# An antibody Fv against the helical face of an HMA domain

The site on this HMA domain-containing protein from Xanthomonadaceae posed a mixed chemical problem. One helical stretch offered arginines and an aspartate, whose charges are costly to bury without partners. The other was rich in alanine and glycine, leaving little side chain to grip. A binder had to suit both at once.

Target sequence: MEFHIRIAGPRVEVEAIKRRLLDLDPAGLVDLDADSGVLRVSTLAQPAELAGVLAAVGHPVAQRDIELQPSVCCGGCSG

Starting Fv: VH: QVQLVQSGAEVKKPGASVKVSCKAFGYTFIDDAMHWVRQAPGQGLEWVGWILPLVGRANYAQKFQGRVTMTRDTSISTAYMELSRLRSDDTAVYYCAREDQWGESLDIWGQGTMVTVSS VL: DIQMTQSPSSVSASVGDRVTIACRASESIDSYLNWYQQRPGKAPQLLIYAASNLESGVPSRFSGSGSGTDFTLTINSLQPEDFATYYCQQFLKSPWTFGGGTKLEIK

The two are predicted to dock like this:
Amino acid sequence: MEFHIRIAGPRVEVEAIKRRLLDLDPAGLVDLDADSGVLRVSTLAQPAELAGVLAAVGHPVAQRDIELQPSVCCGGCSG
Amino acid sequence: QVQLVQSGAEVKKPGASVKVSCKAFGYTFIDDAMHWVRQAPGQGLEWVGWILPLVGRANYAQKFQGRVTMTRDTSISTAYMELSRLRSDDTAVYYCAREDQWGESLDIWGQGTMVTVSS
Amino acid sequence: DIQMTQSPSSVSASVGDRVTIACRASESIDSYLNWYQQRPGKAPQLLIYAASNLESGVPSRFSGSGSGTDFTLTINSLQPEDFATYYCQQFLKSPWTFGGGTKLEIK
Repeated sequence: MEFHIRIAGPRVEVEAIKRRLLDLDPAGLVDLDADSGVLRVSTLAQPAELAGVLAAVGHPVAQRDIELQPSVCCGGCSG
Repeated sequence: QVQLVQSGAEVKKPGASVKVSCKAFGYTFIDDAMHWVRQAPGQGLEWVGWILPLVGRANYAQKFQGRVTMTRDTSISTAYMELSRLRSDDTAVYYCAREDQWGESLDIWGQGTMVTVSS
Repeated sequence: DIQMTQSPSSVSASVGDRVTIACRASESIDSYLNWYQQRPGKAPQLLIYAASNLESGVPSRFSGSGSGTDFTLTINSLQPEDFATYYCQQFLKSPWTFGGGTKLEIK
């Protein structure tokens, strides 16, 4: 599943988030869109667990602010 | 004043279980990971595991997997570590330690709880 | 697991001396290393985080350096309160492993 989280506040430490997430989901991926300030997370972790990870590295968010993205497949990127 | 206050010393027989508590003061308990670290008499520090208090999810060192359970009660800002099937080599001081708000260090430690396992 | 090796295991020194303690990781940990001080009968206390940053309230005679696999803690003018055991600890990944400790004793 892919989640989008708008991170407010000073600095976003993507590597800190990644370090903690990998303890829960070794296949997790984290990326920050610097233009939008949106954190994009691909993980098998539940939204509650992701909220816990974010809190632990200085970015507490409500679970409702963790936006599950639709499973939009582009048909092998041909469509 | 940020501090962690642990439950008192315990004396147990082999095969028993022990549950140590760690009450947090002066910060938002659910925001920071809580670690447990033990120290056998005259020995170094040994990492036991951590818990994310917000969700209650824990991660344990492989050595303790299957014998340790970490929980918390967010209504009283208290973390717990329970260790089962105790052996004499589990005799140690058990510390709780708060992970800092950046996820980088153990910046606040409890006073320690001595657990003695003897026949 | 990342193994942390400290040397020496103990050192005897006098007040005013400069002491250097080494810590080596079994694989690169970048700068993801902390130093703790433990006085006899007390809980450990954070001294230095992320290899070189002094925790608030820590005297400037303490300094940390290194990156990758090799790290040092230096005490430039040893004071009586510095006689303690020092531990390094990596935080790159779980388990957050500690070095075996270096006991600093008064000569």

Nothing was measured at the bench; all structures and effects on binding were computed. Antibody residues carry HC or LC for the heavy or light chain, numbered sequentially along each, and residues without a prefix belong to the target.

## The heavy-chain loops and the neighbouring light chain

The first trial made HC L52→V in CDR-H2, where the leucine lay against target G52. Following this mutation, the complex was predicted to be far less stable, and the starting Fv remained the working design. The variant could not be placed reliably on the target. Valine is shorter and branches closer to the backbone, so it may have failed to reach a helix that offered no side chain at that spot.

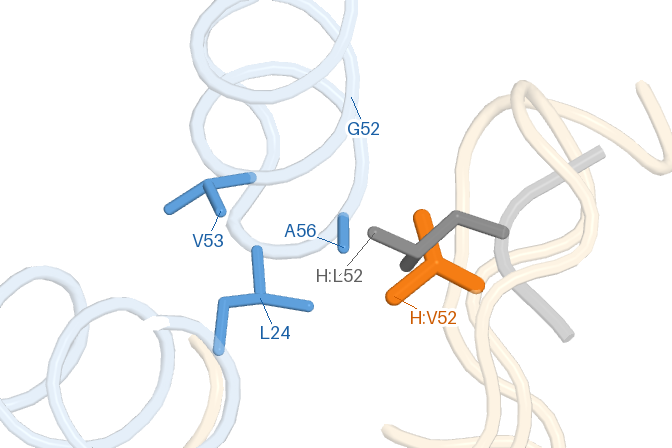
HC L52→V near target L24, G52, V53 and A56, with the old side chain gray, the new one orange and target residues blue. Only one of the repeated predictions is pictured each time, with dashes for its possible hydrogen bonds; the text goes by what most predictions agree on, which may be fewer bonds.

The second trial combined HC D31→L, HC W102→S and LC K93→R. The aspartate made a main-chain hydrogen bond with A56, the tryptophan grazed A16, R19, A56 and V57, and the lysine had no consistent partner. Relative to the working design, this variant was predicted to bind better, and all three mutations were carried forward. HC L31 brushed A55, A56 and P60, HC S102 stayed near A16, A56 and V57, and LC R93 just reached D23. The bond to A56 disappeared, as did one from the HC G103 backbone to R19, so the contacts did not explain the gain, and no single mutation could be credited.

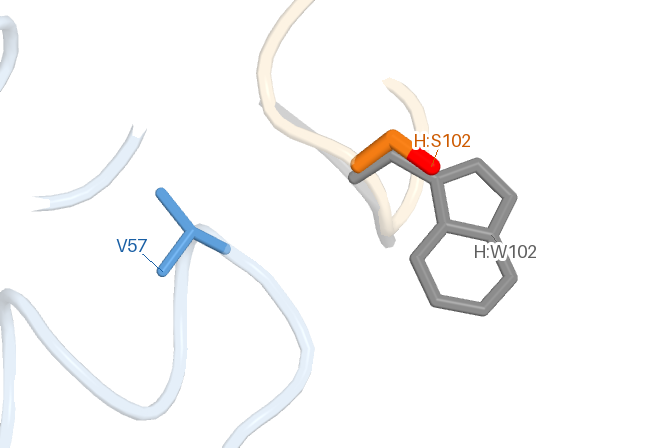
HC W102→S beside target V57.

Next came LC Y32→L in CDR-L1, replacing a ring that rested on R19. Its modelled effect was to reduce binding sharply, and the tyrosine stayed. No dependable arrangement of the complex emerged. An aromatic face can lie against an arginine's flat, charged end, an interaction leucine presumably could not supply.

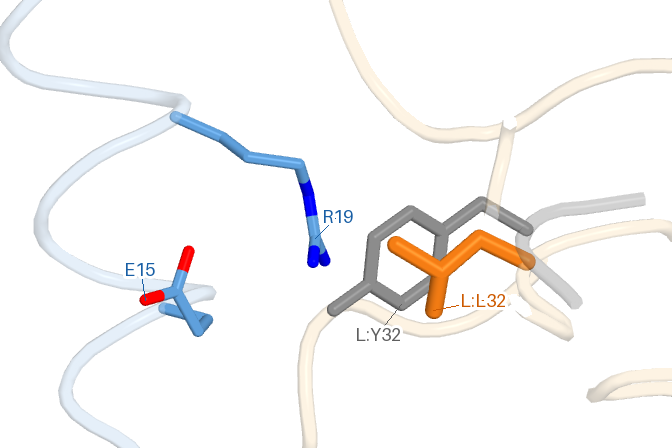
LC Y32→L with target E15 and R19.

The fourth trial joined HC I30→T, HC P53→A and LC L92→G. Only the leucine had touched the target consistently, and then lightly, at R19. With these mutations the computed complex was less stable, and none was kept. HC T30 skimmed A55, HC A53 made no lasting contact, and LC G92 remained near R19. Among other shifts, HC L31 settled on P60, HC V55 traded E49 for G52, and LC S94 lost its hydrogen bond to D23. Removing a proline and adding a glycine may have loosened the loops, although their effects were not separated.

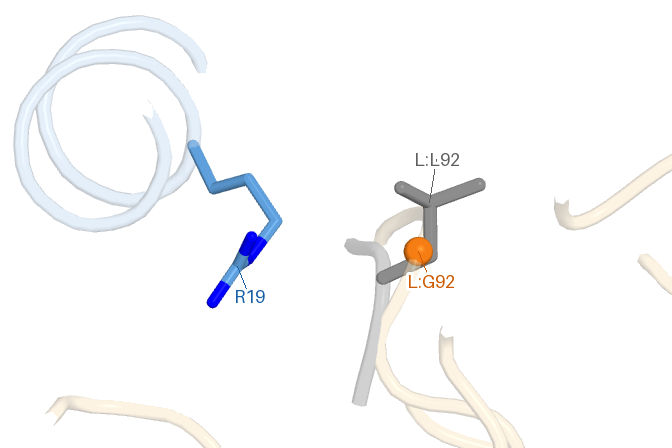
LC L92→G beside target R19.

## Along the alanine-rich helix and across to R19

The fifth trial made HC L31→V, HC L54→F and HC S102→R. HC L54 sat against A51 and G52, while HC L31 lightly touched A55, A56 and P60, and HC S102 did the same at A16, A56 and V57. Compared with the working design, the variant was expected to bind far worse and was dropped. It gave no trustworthy contacts to inspect. A rigid phenyl ring may have fitted the helix poorly, but the valine or the combination could also have been responsible.

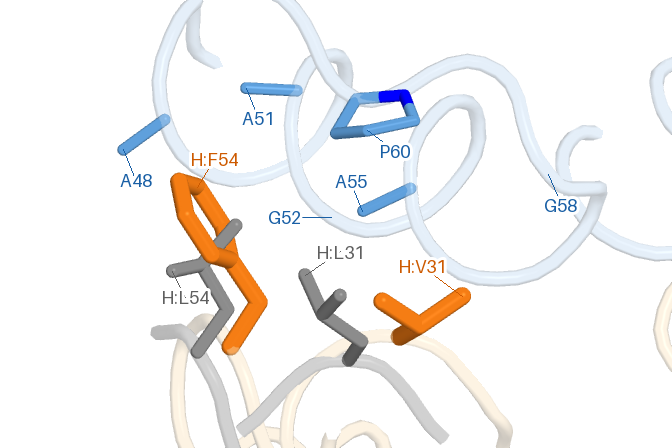
HC L54→F and HC L31→V with target A48, A51, G52, A55, G58 and P60.

LC Y32→N then put a small amide in place of the ring against R19. The predicted result was a large reduction in binding, so the working design stood. The binding geometry was uncertain, but polarity alone apparently could not replace the tyrosine's reach and broad surface.

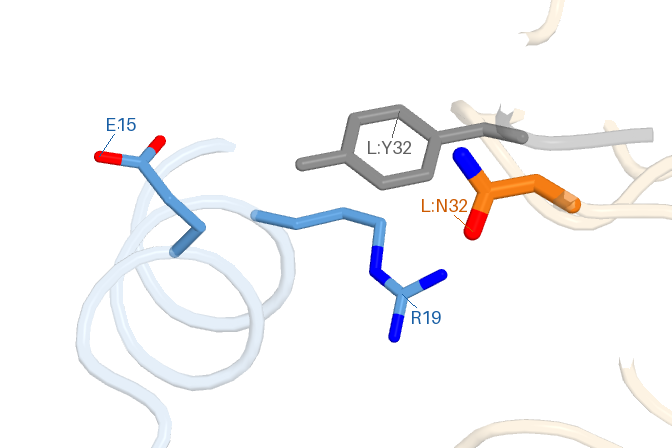
LC Y32→N with target E15 and R19.

The seventh trial combined HC L54→Q, HC V55→L and LC Y32→H. The leucine had covered A51 and G52, the valine lay by E49, and the tyrosine met R19. After these changes the modelled complex was much less stable, and they were discarded. No convincing docked structure remained. Glutamine may have been too polar for its patch, or histidine too small for the arginine, but the loss could not be apportioned.

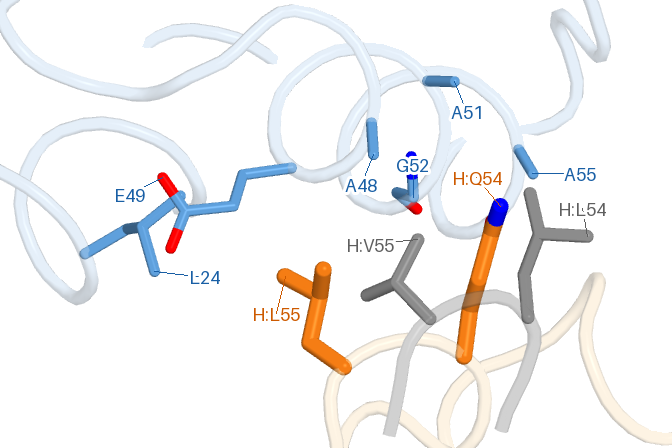
HC V55→L and HC L54→Q with target L24, A48, E49, A51, G52 and A55.

## Around R20, D23 and E49

HC E99→Y changed the CDR-H3 glutamate that formed a salt bridge with R20. Against the working design, it was predicted to bind far worse and was not retained. The variant found no well-defined position on the target. Tyrosine can hydrogen-bond but is neutral, so it probably left R20 without a countercharge while adding bulk.

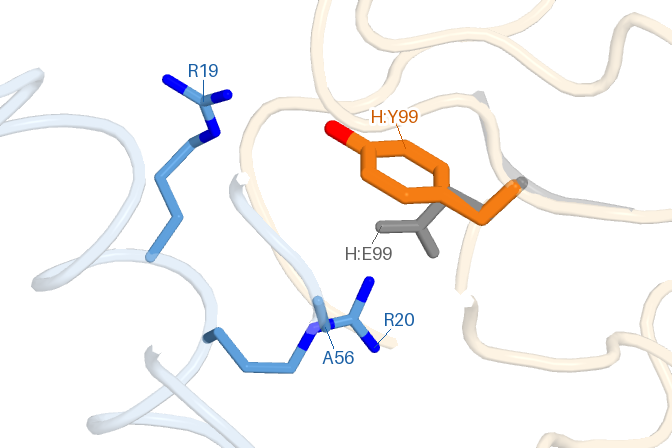
HC E99→Y, laid onto the earlier design's pose, with target R19, R20 and A56.

HC E99→W replaced the same partner of R20 with an indole. Its computed effect was a steep fall in binding, and the glutamate stayed. Again the complex could not be modelled with confidence. Although aromatic rings can pair with arginine, both results suggested that this position needed the negative charge, lacked room for a ring, or both.

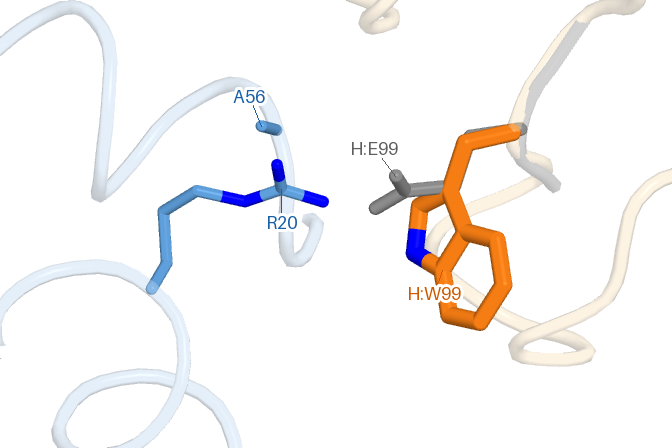
HC E99→W, laid onto the earlier design's pose, with target R20 and A56.

The tenth trial, HC R57→F, altered a CDR-H2 arginine that leaned on L24 and formed a salt bridge with E49. Following the mutation, the complex was predicted to be less stable, and arginine was retained. Phenylalanine preserved the L24 contact but lost the ion pair. The backbones of HC G103 and LC F91 gained hydrogen bonds to R19, while HC W50 lost one to D23 and HC V55 shifted from E49 to G52. Nonpolar packing seemed to replace only part of what arginine supplied.

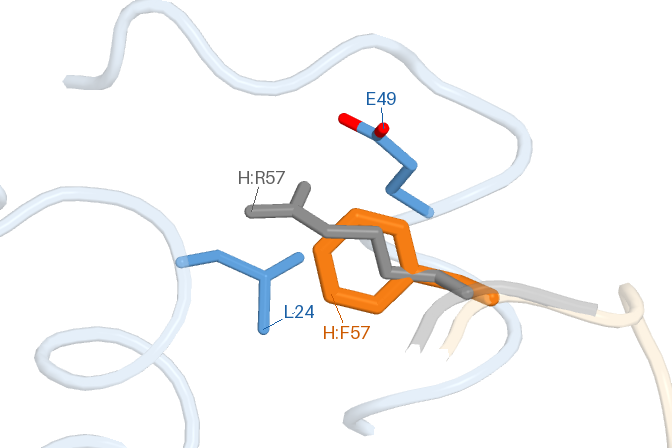
HC R57→F with target L24 and E49.

HC W50→Q exchanged a tryptophan that spanned R20, D23 and L24 and hydrogen-bonded to D23. Relative to the working design, the variant was expected to bind much more weakly and was set aside. Its placement was unresolved. Glutamine can also donate a hydrogen bond, so the likelier deficit was the wide, rigid surface of the indole.

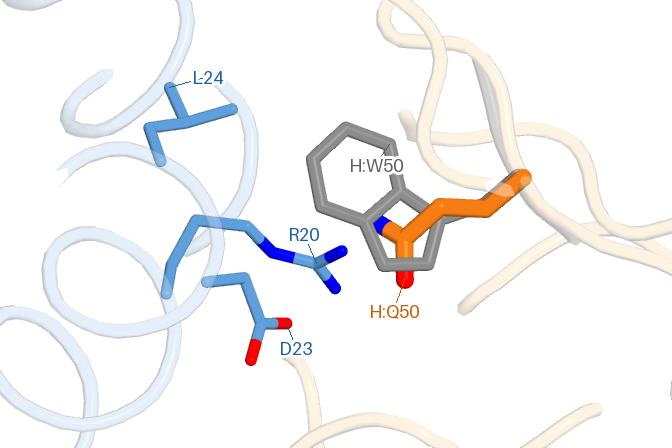
HC W50→Q, laid onto the earlier design's pose, with target R20, D23 and L24.

## The loops facing A55 and R19

The twelfth trial made HC L31→R in CDR-H1, where leucine had glancing contacts with A55, A56 and P60. This did essentially nothing to predicted binding, and leucine stayed. The arginine rested against A55. Such different side chains were probably interchangeable because the position lay at the rim, where a charge could remain in water.

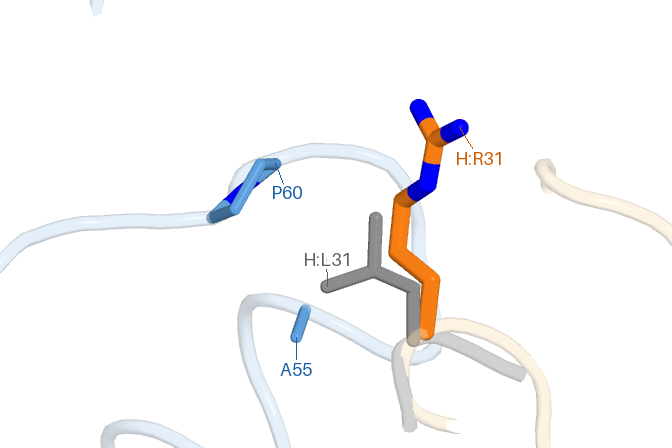
HC L31→R with target A55 and P60.

LC Y32→F removed only the hydroxyl from the ring lying on R19. With that change, the computed complex was far less stable, and tyrosine was kept. No reliable bound structure was obtained. Together with the leucine and asparagine variants, this suggested a need for both ring and hydroxyl, although the tyrosine's contacts showed no hydrogen bond to the target that would explain it.

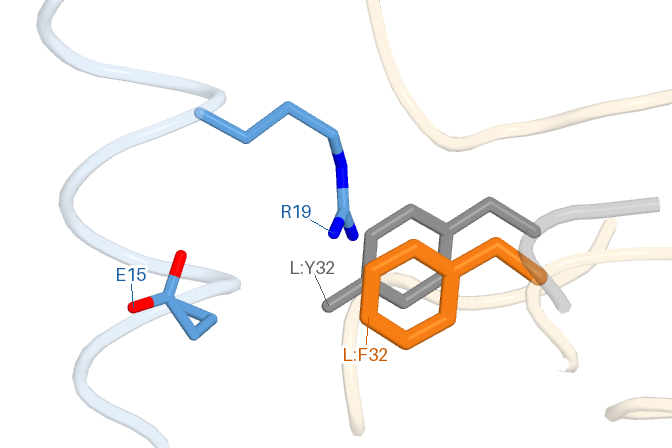
LC Y32→F with target E15 and R19.

HC S102→R was then made alone, at the CDR-H3 serine that skirted A16, A56 and V57. Compared with the working design, it was predicted to bind better and was carried forward. Arginine only brushed A16, R19 and V57, but the HC G103 backbone regained its hydrogen bond to R19 and HC V55 closed onto G52. The benefit may therefore have come through loop conformation. It also implied that the fifth trial's loss involved the accompanying mutations.

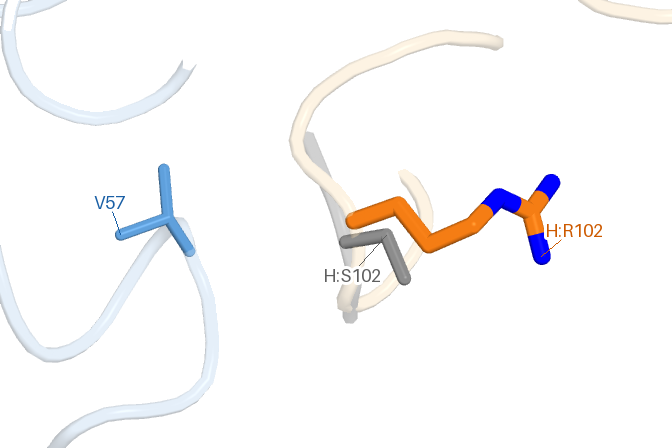
HC S102→R beside target V57.

## The helix from A51 to V57 and the adjoining loop

HC D32→H changed a CDR-H1 aspartate that had no persistent contact with the target. Its predicted effect was to improve binding greatly, and it entered the working design. Histidine touched A55 and A56 only lightly. Around it, HC L31 settled against A55, and HC Q101 exchanged its main-chain hydrogen bond with G58 for packing against V57 and G58. Removing a carboxylate near this nonpolar surface plausibly lowered the cost of shedding water and let neighbouring residues fit more closely.

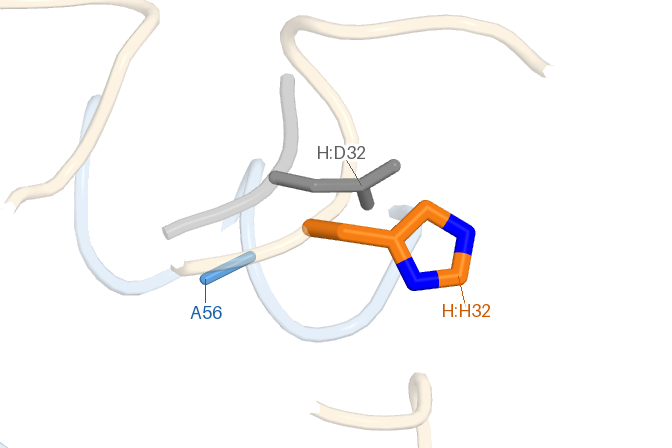
HC D32→H beside target A56.

The sixteenth trial combined HC L52→I, HC L54→Y and HC R102→S. By then HC L52 contacted R20, G52 and V53, HC L54 covered A51 and A55, and HC R102 grazed A16 and R19. Following these mutations, the modelled complex was less stable, and none was adopted. Isoleucine kept the same partners, and serine lightly touched E13, A16 and R19. Tyrosine added G52, P60 and a hydrogen bond to the V61 backbone. Giving up the arginine favored earlier may have outweighed those additions, though the trial did not isolate it.

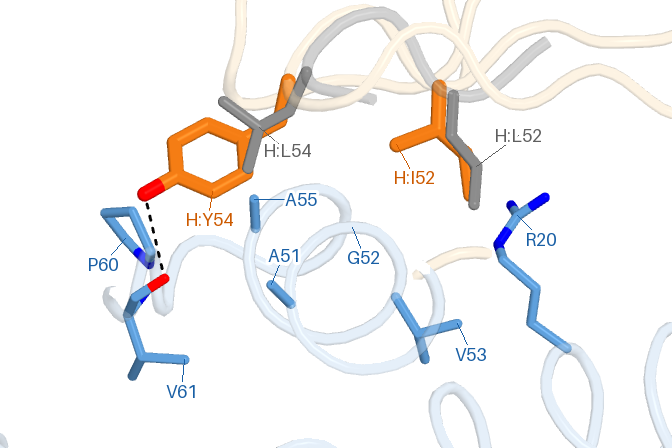
HC L54→Y and HC L52→I with target R20, A51, G52, V53, A55, P60 and V61.

## The interface as a whole

The best design was the one from the fifteenth trial, differing from the start by HC D31→L, HC D32→H, HC W102→R and LC K93→R. It was predicted to bind far better than the starting Fv, with a confidently modelled interface.

Final Fv: VH: QVQLVQSGAEVKKPGASVKVSCKAFGYTFILHAMHWVRQAPGQGLEWVGWILPLVGRANYAQKFQGRVTMTRDTSISTAYMELSRLRSDDTAVYYCAREDQRGESLDIWGQGTMVTVSS VL: DIQMTQSPSSVSASVGDRVTIACRASESIDSYLNWYQQRPGKAPQLLIYAASNLESGVPSRFSGSGSGTDFTLTINSLQPEDFATYYCQQFLRSPWTFGGGTKLEIK

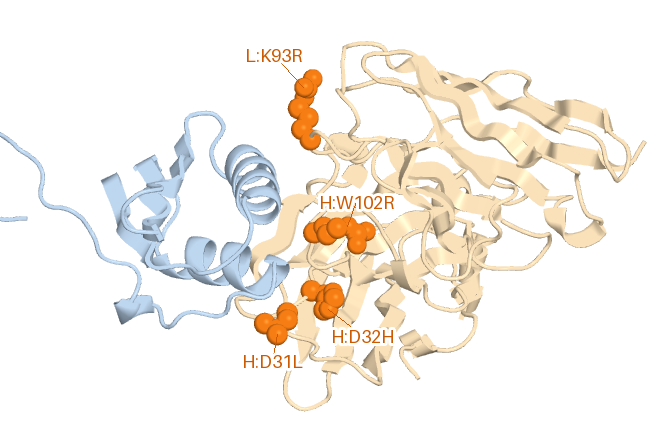
The whole final complex, with the target pale blue, the binder pale orange and side chains that differ from the start as orange spheres.

On the charged side of the site, the predictions favored specific partners: glutamate at HC 99 for R20, tryptophan at HC 50 across R20, D23 and L24, arginine at HC 57 for E49, and tyrosine at LC 32 against R19. LC F91 and the HC G103 backbone also met R19, and LC S94 hydrogen-bonded to D23, though these were never varied.

Over the alanine-rich helix, they favored leucine at HC 52, with aliphatic residues at HC 54 and HC 55 supported only by combined trials. At the margins, histidine was preferred to aspartate at HC 32 and arginine to serine at HC 102, while HC 31 accepted leucine or arginine. The predictions argued against trading salt bridges for aromatic rings, shortening HC W50 or HC L52, or removing even the hydroxyl of LC Y32.